The surface this antibody covers belongs to a helix-turn-helix transcriptional regulator from Staphylococcus. It takes in a helical face where lysines flank a leucine, a polar glutamine and glutamate, and both ends of the chain: the opening methionine and an acidic tail carrying an isoleucine.

Here is the target: MNIKARRKEINVALANRETNLKQVSKEIGMSPTNLYNIVGDKPTLKGALKLAKYLDGQLEDYFEIDIEE

And here is the starting Fv: VH: EVQLQESGPGLVKPSETLSLTCTVSGDSLSKYLLNWIRQPPGRALEWMGYILSEGYSVYSLSLRSRITISRDTSKNQYSLRLSSVTAADTAMYYCALTRKSRLSTDYWGQGTTVTVSS VL: DIVLTQSPSSLSASVGDRVTITCRASESLNPSRSKLMHWFQQKPGKAPKLLIYLLSRLQSGVPSRFSGSGSGTDFTLTISSLQPEDFATYYCQQSGFTPATFGQGTKLEIK

Structure prediction before any mutation:
Amino acid sequence: MNIKARRKEINVALANRETNLKQVSKEIGMSPTNLYNIVGDKPTLKGALKLAKYLDGQLEDYFEIDIEE
Amino acid sequence: EVQLQESGPGLVKPSETLSLTCTVSGDSLSKYLLNWIRQPPGRALEWMGYILSEGYSVYSLSLRSRITISRDTSKNQYSLRLSSVTAADTAMYYCALTRKSRLSTDYWGQGTTVTVSS
Amino acid sequence: DIVLTQSPSSLSASVGDRVTITCRASESLNPSRSKLMHWFQQKPGKAPKLLIYLLSRLQSGVPSRFSGSGSGTDFTLTISSLQPEDFATYYCQQSGFTPATFGQGTKLEIK
Repeated sequence: MNIKARRKEINVALANRETNLKQVSKEIGMSPTNLYNIVGDKPTLKGALKLAKYLDGQLEDYFEIDIEE
Repeated sequence: EVQLQESGPGLVKPSETLSLTCTVSGDSLSKYLLNWIRQPPGRALEWMGYILSEGYSVYSLSLRSRITISRDTSKNQYSLRLSSVTAADTAMYYCALTRKSRLSTDYWGQGTTVTVSS
Repeated sequence: DIVLTQSPSSLSASVGDRVTITCRASESLNPSRSKLMHWFQQKPGKAPKLLIYLLSRLQSGVPSRFSGSGSGTDFTLTISSLQPEDFATYYCQQSGFTPATFGQGTKLEIK
């Protein structure tokens, strides 16, 4: 399973909430570095689920999930 | 190989808390999500929630206010707690493993019946 | 929540028949979510057994007479030549949206 952040959708959602990743990291109990990795090159399923929940959305709204064949 | 077994009281009084345990053996838990899924008599399967090997839980919205799924990694045990039960919570309860690489639910326990009755 | 509606709710068929069970989603599933469709068989008194995962892939140990297909709103399970051991209830499941949801089931009876 490969997880990739939909950065544009995440950035729009952050802007709509008038917040940023550093503030979100405090609210969901994650280091800023870890959250930057989640939305960058090293997403984890747990991190993706936590961010999507914070943004009041479905996992696939903010992350692309590819099942390798 | 992979084995799951549900256990807990078969009878629970209305308004009390339903509490079940799932014991898992035969593989690394990091490969899986552990689900709780129930089936009322003669009715469809209902997904209740899952827990990641890292301890993070995701719940059905309809049950979110009453449900807790947790794990004890030292014992390869998972717990389901469902508070404030009514007759509508009478069902067969299953634990089941979803393989993260496929998001498919490959392994199921035998199930345990819980009846909510005075 | 995604509602999955199965058709028919029950049927009787003879050994050797081709059987098709349909599963309709309450909204269209994009291609990646359409792949996250699974089928289960449940015999009386037993836990469900995975038959088909990722839309069309056979689980290990499942006979090749079972196949799955579909996209968007419409999904099918096909049994190409019904056998006596195939009487059971069949469920579709989607896992592309949270919560994962099951169809209401299709009871297949063998004549």

Numbering is sequential along each chain. Antibody residues are marked heavy or light, and all others are the target's. The structures, and every verdict on whether binding rises, falls or holds, are computed rather than measured. We compare each design with the parent sequence, the best so far.

## Design 1

We begin with heavy L103R in CDR-H3 and light G96Q in CDR-L3, together predicted to be strongly deleterious. Heavy L103 rests against target M1 and I67, while light G96 grazes E60. The variant has no reliable pose. A charge in that hydrophobic contact may be costly, though the added glutamine could also be responsible.

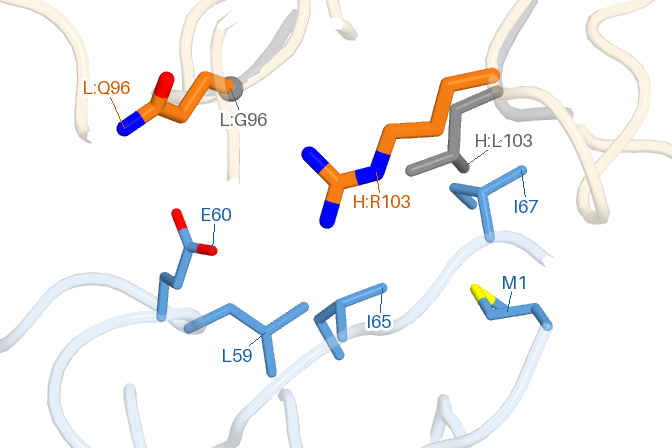
Heavy L103R and light G96Q are overlaid on the parent pose, old side chains gray and new orange, with target M1, L59, E60, I65 and I67 in blue. These views use one predicted model apiece and draw its polar contacts as dashes; the discussion ignores those that don't recur across predictions.

## Design 2

Heavy S101N and heavy L103Y, both in CDR-H3, are expected to hurt badly. Both original residues face target M1 and I67, the leucine more closely, and the variant cannot be placed with confidence. Perhaps the larger side chains crowd this patch.

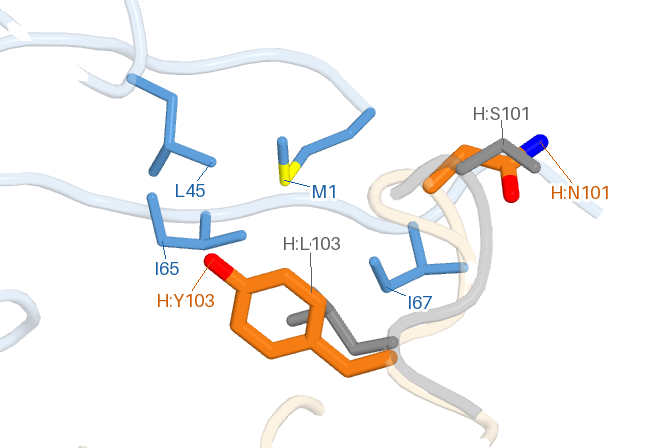
Heavy L103Y and heavy S101N are overlaid on the parent pose near target M1, L45, I65 and I67.

## Design 3

With heavy L52A in CDR-H2 and heavy R102G in CDR-H3, the antibody is predicted to bind far worse. Heavy L52 lies against target K46, and heavy R102 skims I67. No dependable pose remains, which could reflect lost packing, a floppier loop, or both.

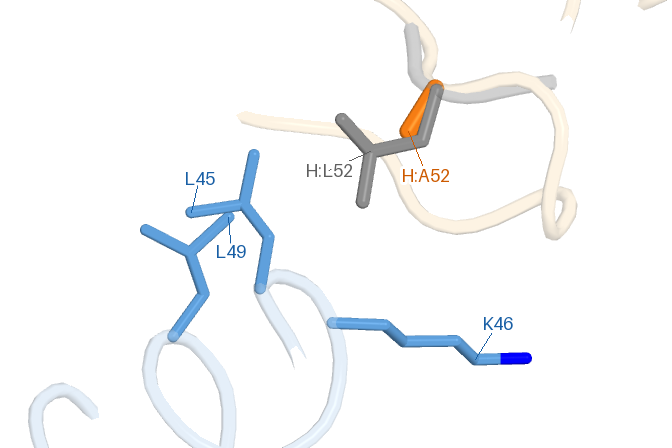
Heavy L52A is overlaid on the parent pose beside target L45, K46 and L49.

## Design 4

Light R57K in CDR-L2 and light T98A in CDR-L3 are expected to reduce affinity sharply. The arginine forms a salt bridge with target E69, and the threonine a backbone hydrogen bond to Q58. Lysine keeps the charge and alanine the backbone, yet the pose becomes uncertain, so side-chain shape may matter at either site.

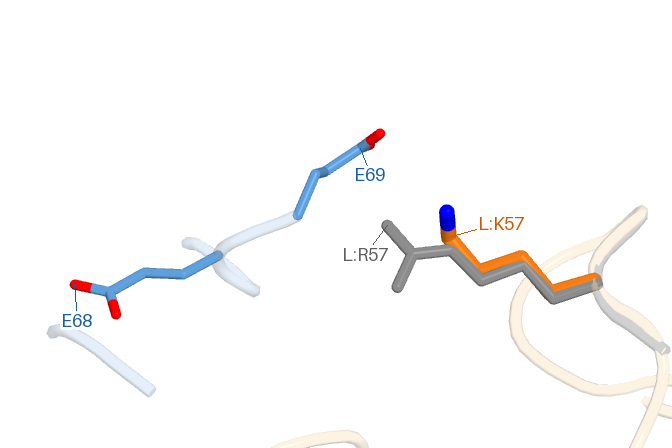
Light R57K is overlaid on the parent pose near target E68 and E69.

## Design 5

Pairing heavy Y50L in CDR-H2 with light G96S is inferior by the score. Heavy 50 gives up its faint contact with target L49, while the serine grazes E60 as the glycine did. The antibody shifts, and light F97 leaves Q58. We cannot assign that movement to one substitution.

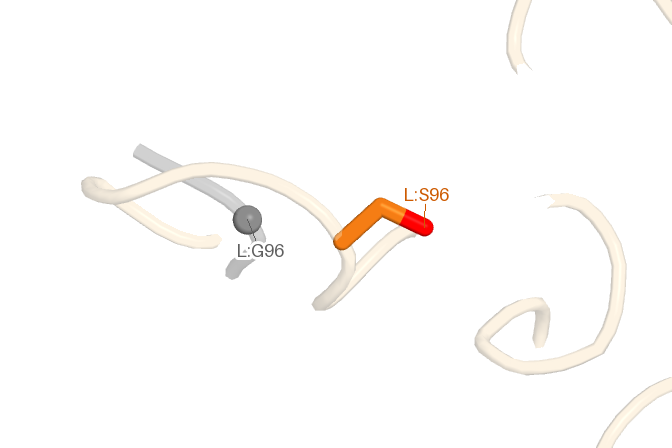
Light G96S is shown, with no target residue near enough to draw.

## Design 6

Heavy R102M alone is predicted to be deleterious. Either side chain only brushes target I67, but the pose moves. Heavy V58 gains packing on L49 and heavy K100 on L45, while heavy L103 loses I67 and both light F97 and light T98 lose Q58. The arginine may help position its loop.

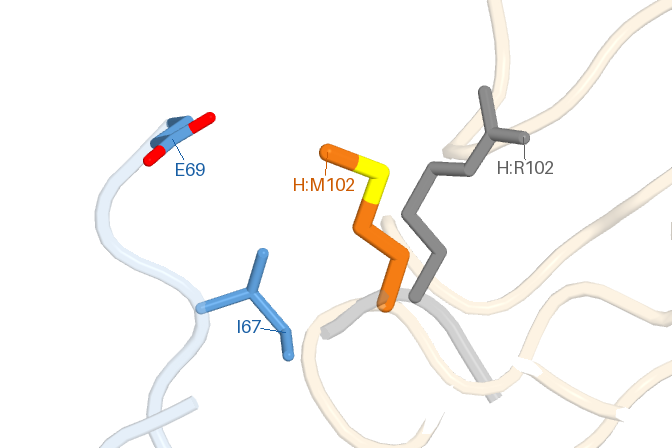
Heavy R102M appears with target I67 and E69.

## Design 7

Next come heavy R102P and light F97V in CDR-L3, expected to hurt severely. In the parent sequence, the arginine skims target I67 and the phenylalanine leans on Q58; the variant finds no convincing pose. Proline may distort CDR-H3, and valine may lack the ring's reach.

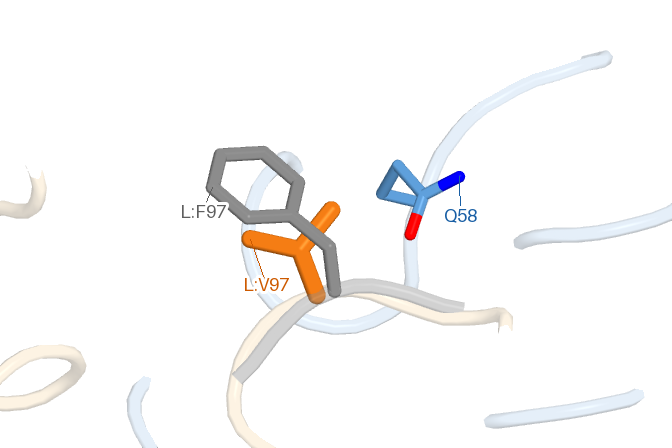
Light F97V is overlaid on the parent pose beside target Q58.

## Design 8

Heavy Y50E is predicted to bind much worse. The tyrosine only just reaches target L49, yet with glutamate the complex cannot be modelled reliably. A charge beside that leucine may be unfavorable, or the ring may support the antibody's own loops.

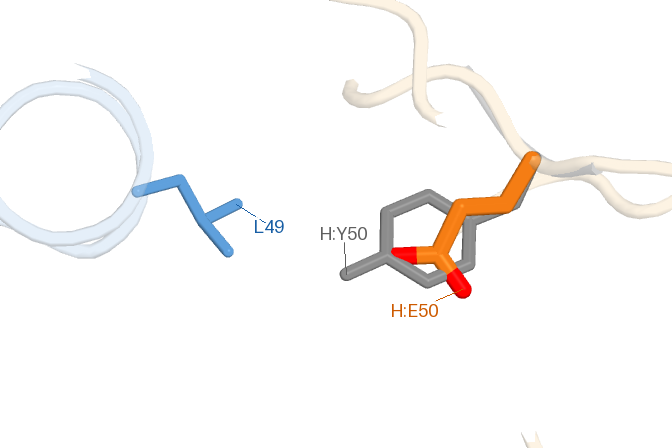
Heavy Y50E is overlaid on the parent pose next to target L49.

## Design 9

Heavy S101D is predicted to be beneficial and enters the parent sequence. Aspartate, like serine, only grazes target M1 and I67. Elsewhere, heavy L52 and heavy V58 gain packing on L49, but light R57 loses its salt bridge to E69, light F97 its packing on Q58, and light T98 its hydrogen bond to Q58. Light R33 also nears the like-charged target R6. The hydrophobic gains may outweigh these costs, but the aspartate's own contacts do not explain the result.

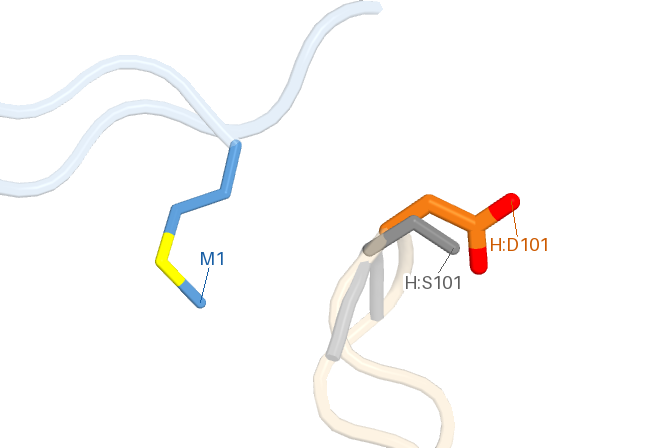
Heavy S101D appears with target M1.

## Design 10

Light T98E is far inferior by the score. The threonine now sits against target Q58 and hydrogen-bonds to E60, whereas glutamate yields no trustworthy pose. In this parent sequence, losing those bonds and approaching another acid may be too costly.

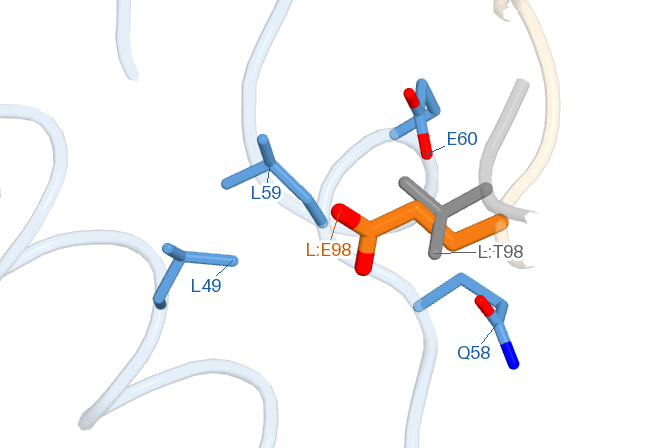
Light T98E appears with target L49, Q58, L59 and E60.

## Design 11

Heavy L52M is expected to reduce affinity greatly. The leucine nestles among target L45, K46 and L49, and methionine leaves the placement uncertain. Both are hydrophobic, so leucine's branched shape probably matters.

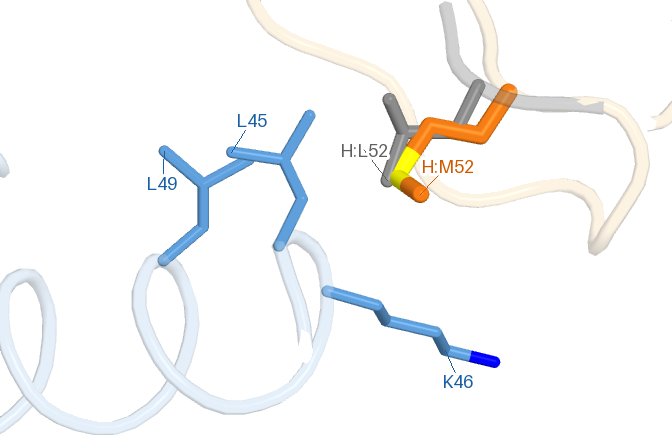
Heavy L52M is shown beside target L45, K46 and L49.

## Design 12

Light K35R in CDR-L1 and light F97W are together expected to enhance affinity, and both carry forward. The lysine pairs with target D66 and contacts I67; arginine instead forms a salt bridge with E69. Where phenylalanine now merely brushes E60, the broader tryptophan lies against Q58 and E60, although light T98 stops packing on Q58. Either substitution could supply the gain.

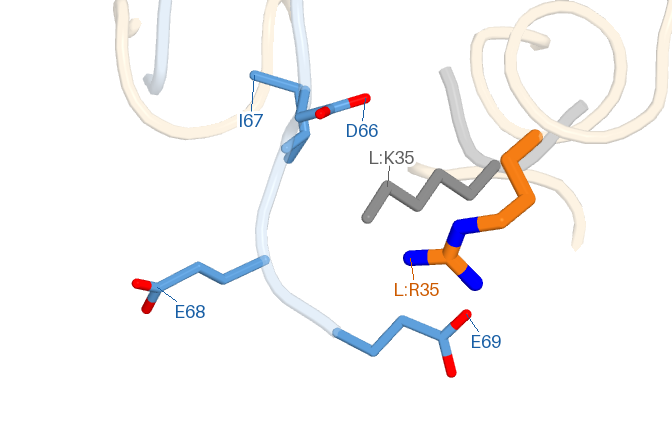
Light K35R appears with target D66, I67, E68 and E69.

## Design 13

Light G96S with light W97F is predicted to be highly deleterious. The glycine's slight contact with target E60 and the tryptophan's packing on Q58 and E60 disappear as the pose shifts. The smaller ring is a plausible cause, but the same serine also accompanies a shift in design 5.

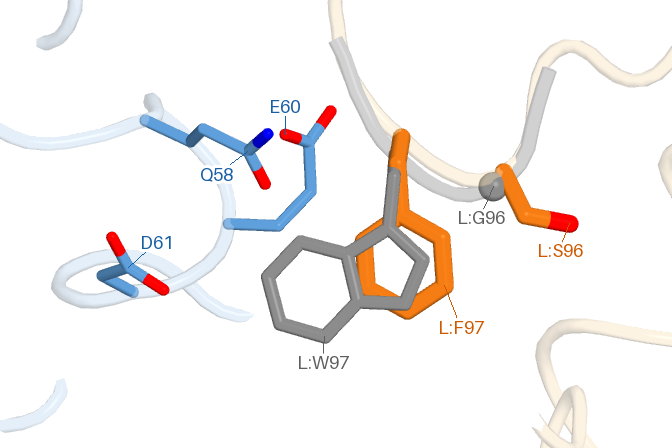
Light W97F and light G96S are shown with target Q58, E60 and D61.

## Design 14

With heavy D101V and light L36M in CDR-L1, the antibody is predicted to bind far worse. The aspartate skims target M1 and I67, and the leucine presses on I67. No credible pose emerges. Valine may alter CDR-H3, or methionine may fit less snugly against the isoleucine.

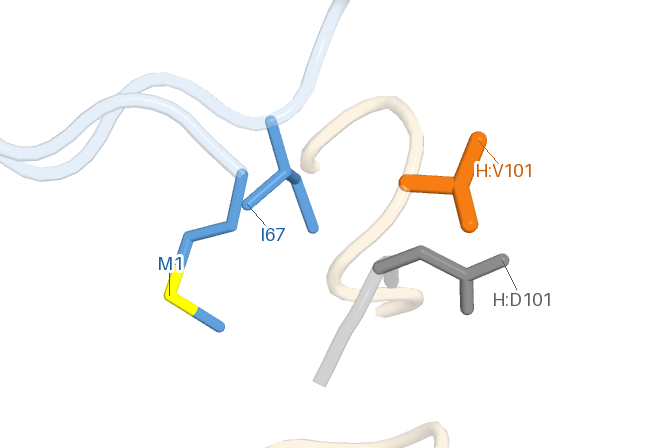
Heavy D101V appears with target M1 and I67.

## Design 15

Light T98E and light P99S, neighbors in CDR-L3, are expected to help, and both join the parent sequence. Threonine's hydrogen bonds to target Q58 and E60 give way to a glutamate that lies along Q58 and L59 and bonds to the L59 backbone, despite E60's nearby negative charge. The proline grazes Q58, while serine makes no lasting contact.

Elsewhere, heavy K100 gains L45, and heavy D101 bonds backbone to backbone with E68, again near a like charge. Heavy V58 loses L49, heavy L103 loses M1, and light R33 moves away from R6.

Recall that light T98E alone is predicted to hurt in design 10. Removing the proline may let the loop accommodate glutamate, but the substitutions from design 12 are also present now.

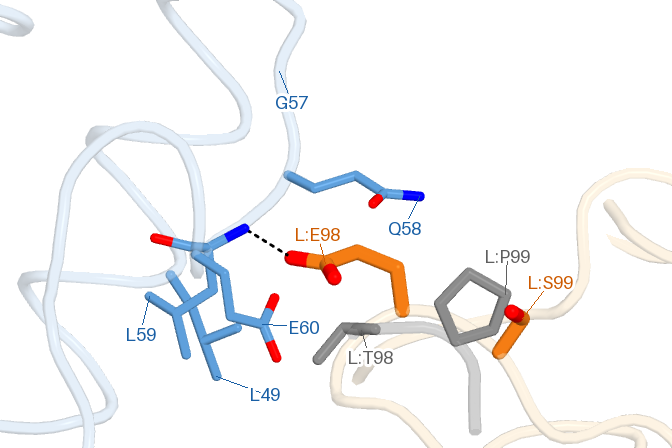
Light T98E and light P99S appear with target L49, G57, Q58, L59 and E60.

## Design 16

Heavy Y50W plus the framework substitution light Y53L is inferior by the score. The tyrosines lightly touch target L49 and E68, respectively, and neither replacement holds a contact. Heavy R99 gains a salt bridge with E68, so the contacts alone do not clearly explain the decline.

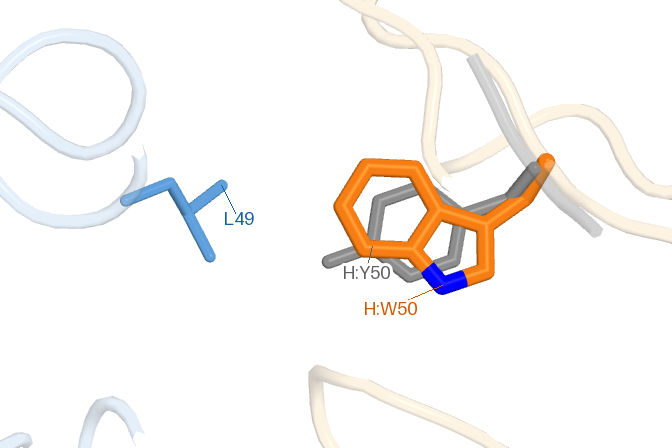
Heavy Y50W is shown near target L49.

## Design 17

Heavy D101Y and light E98K are expected to reduce affinity steeply. The original acids bond to the backbones of target E68 and L59, respectively, and the variant has no reliable pose. Both substitutions remove an apparent charge repulsion, suggesting that local fit outweighs simple charge matching at one site or both.

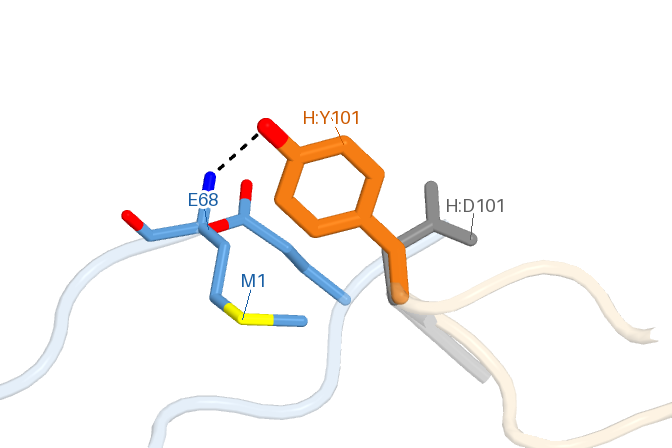
Heavy D101Y appears with target M1 and E68.

## Design 18

Heavy Y56Q in CDR-H2 and heavy R102Y are predicted to be strongly deleterious. Heavy Y56 spans target K46, L49 and K50, and heavy R102 now forms a salt bridge with E68. The variant cannot be confidently placed, plausibly because it gives up a broad ring, an ion pair, or both.

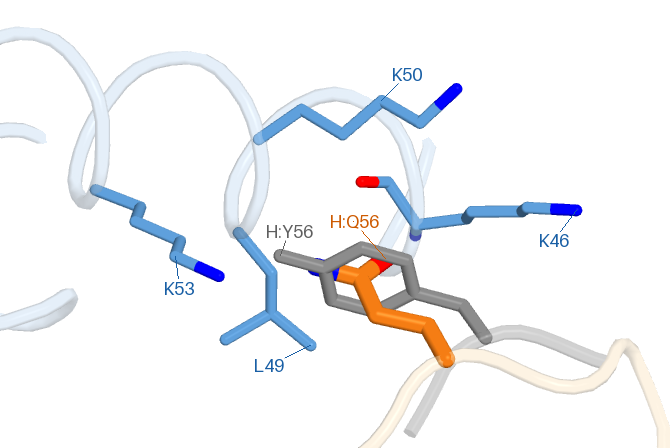
Heavy Y56Q is shown with target K46, L49, K50 and K53.

## What the predictions favor

The best overall is design 15, predicted to bind far better than the start, with a confidently modelled interface. It carries heavy S101D and the light substitutions K35R, F97W, T98E and P99S.

Here is its sequence: VH: EVQLQESGPGLVKPSETLSLTCTVSGDSLSKYLLNWIRQPPGRALEWMGYILSEGYSVYSLSLRSRITISRDTSKNQYSLRLSSVTAADTAMYYCALTRKDRLSTDYWGQGTTVTVSS VL: DIVLTQSPSSLSASVGDRVTITCRASESLNPSRSRLMHWFQQKPGKAPKLLIYLLSRLQSGVPSRFSGSGSGTDFTLTISSLQPEDFATYYCQQSGWESATFGQGTKLEIK

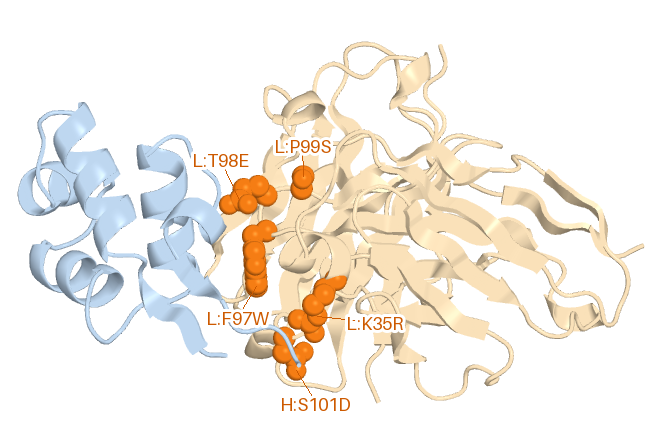
The whole final complex shows the target in pale blue, the antibody in pale orange, and side chains that differ from the start as orange spheres.

On the target's helical face, the predictions favor shaped hydrophobic packing: leucine at heavy 52 against L45 and K46, and tyrosine at heavy 56 across K46, L49 and K50. They favor a large aromatic at light 97, where tryptophan ends up touching M1, L45, L59, E60 and I65, with heavy K100 also covering M1 and L45.

Along the tail, they favor leucines at heavy 103 and light 54 against I67, and arginines for the acidic end. Heavy R102 and light R57 pair with E68, while light R35 bonds to its backbone. Acids have a place too, at positions that bond to the target's backbone: aspartate at heavy 101, and glutamate at light 98, the latter favored only alongside light S99, light W97 and light R35.

The predictions discourage methionine at heavy 52 or heavy 102, and replacing heavy Y50, however slight its contact looks. Enlarging light G96 or heavy L103 also looks unfavorable, though that evidence comes only from paired substitutions.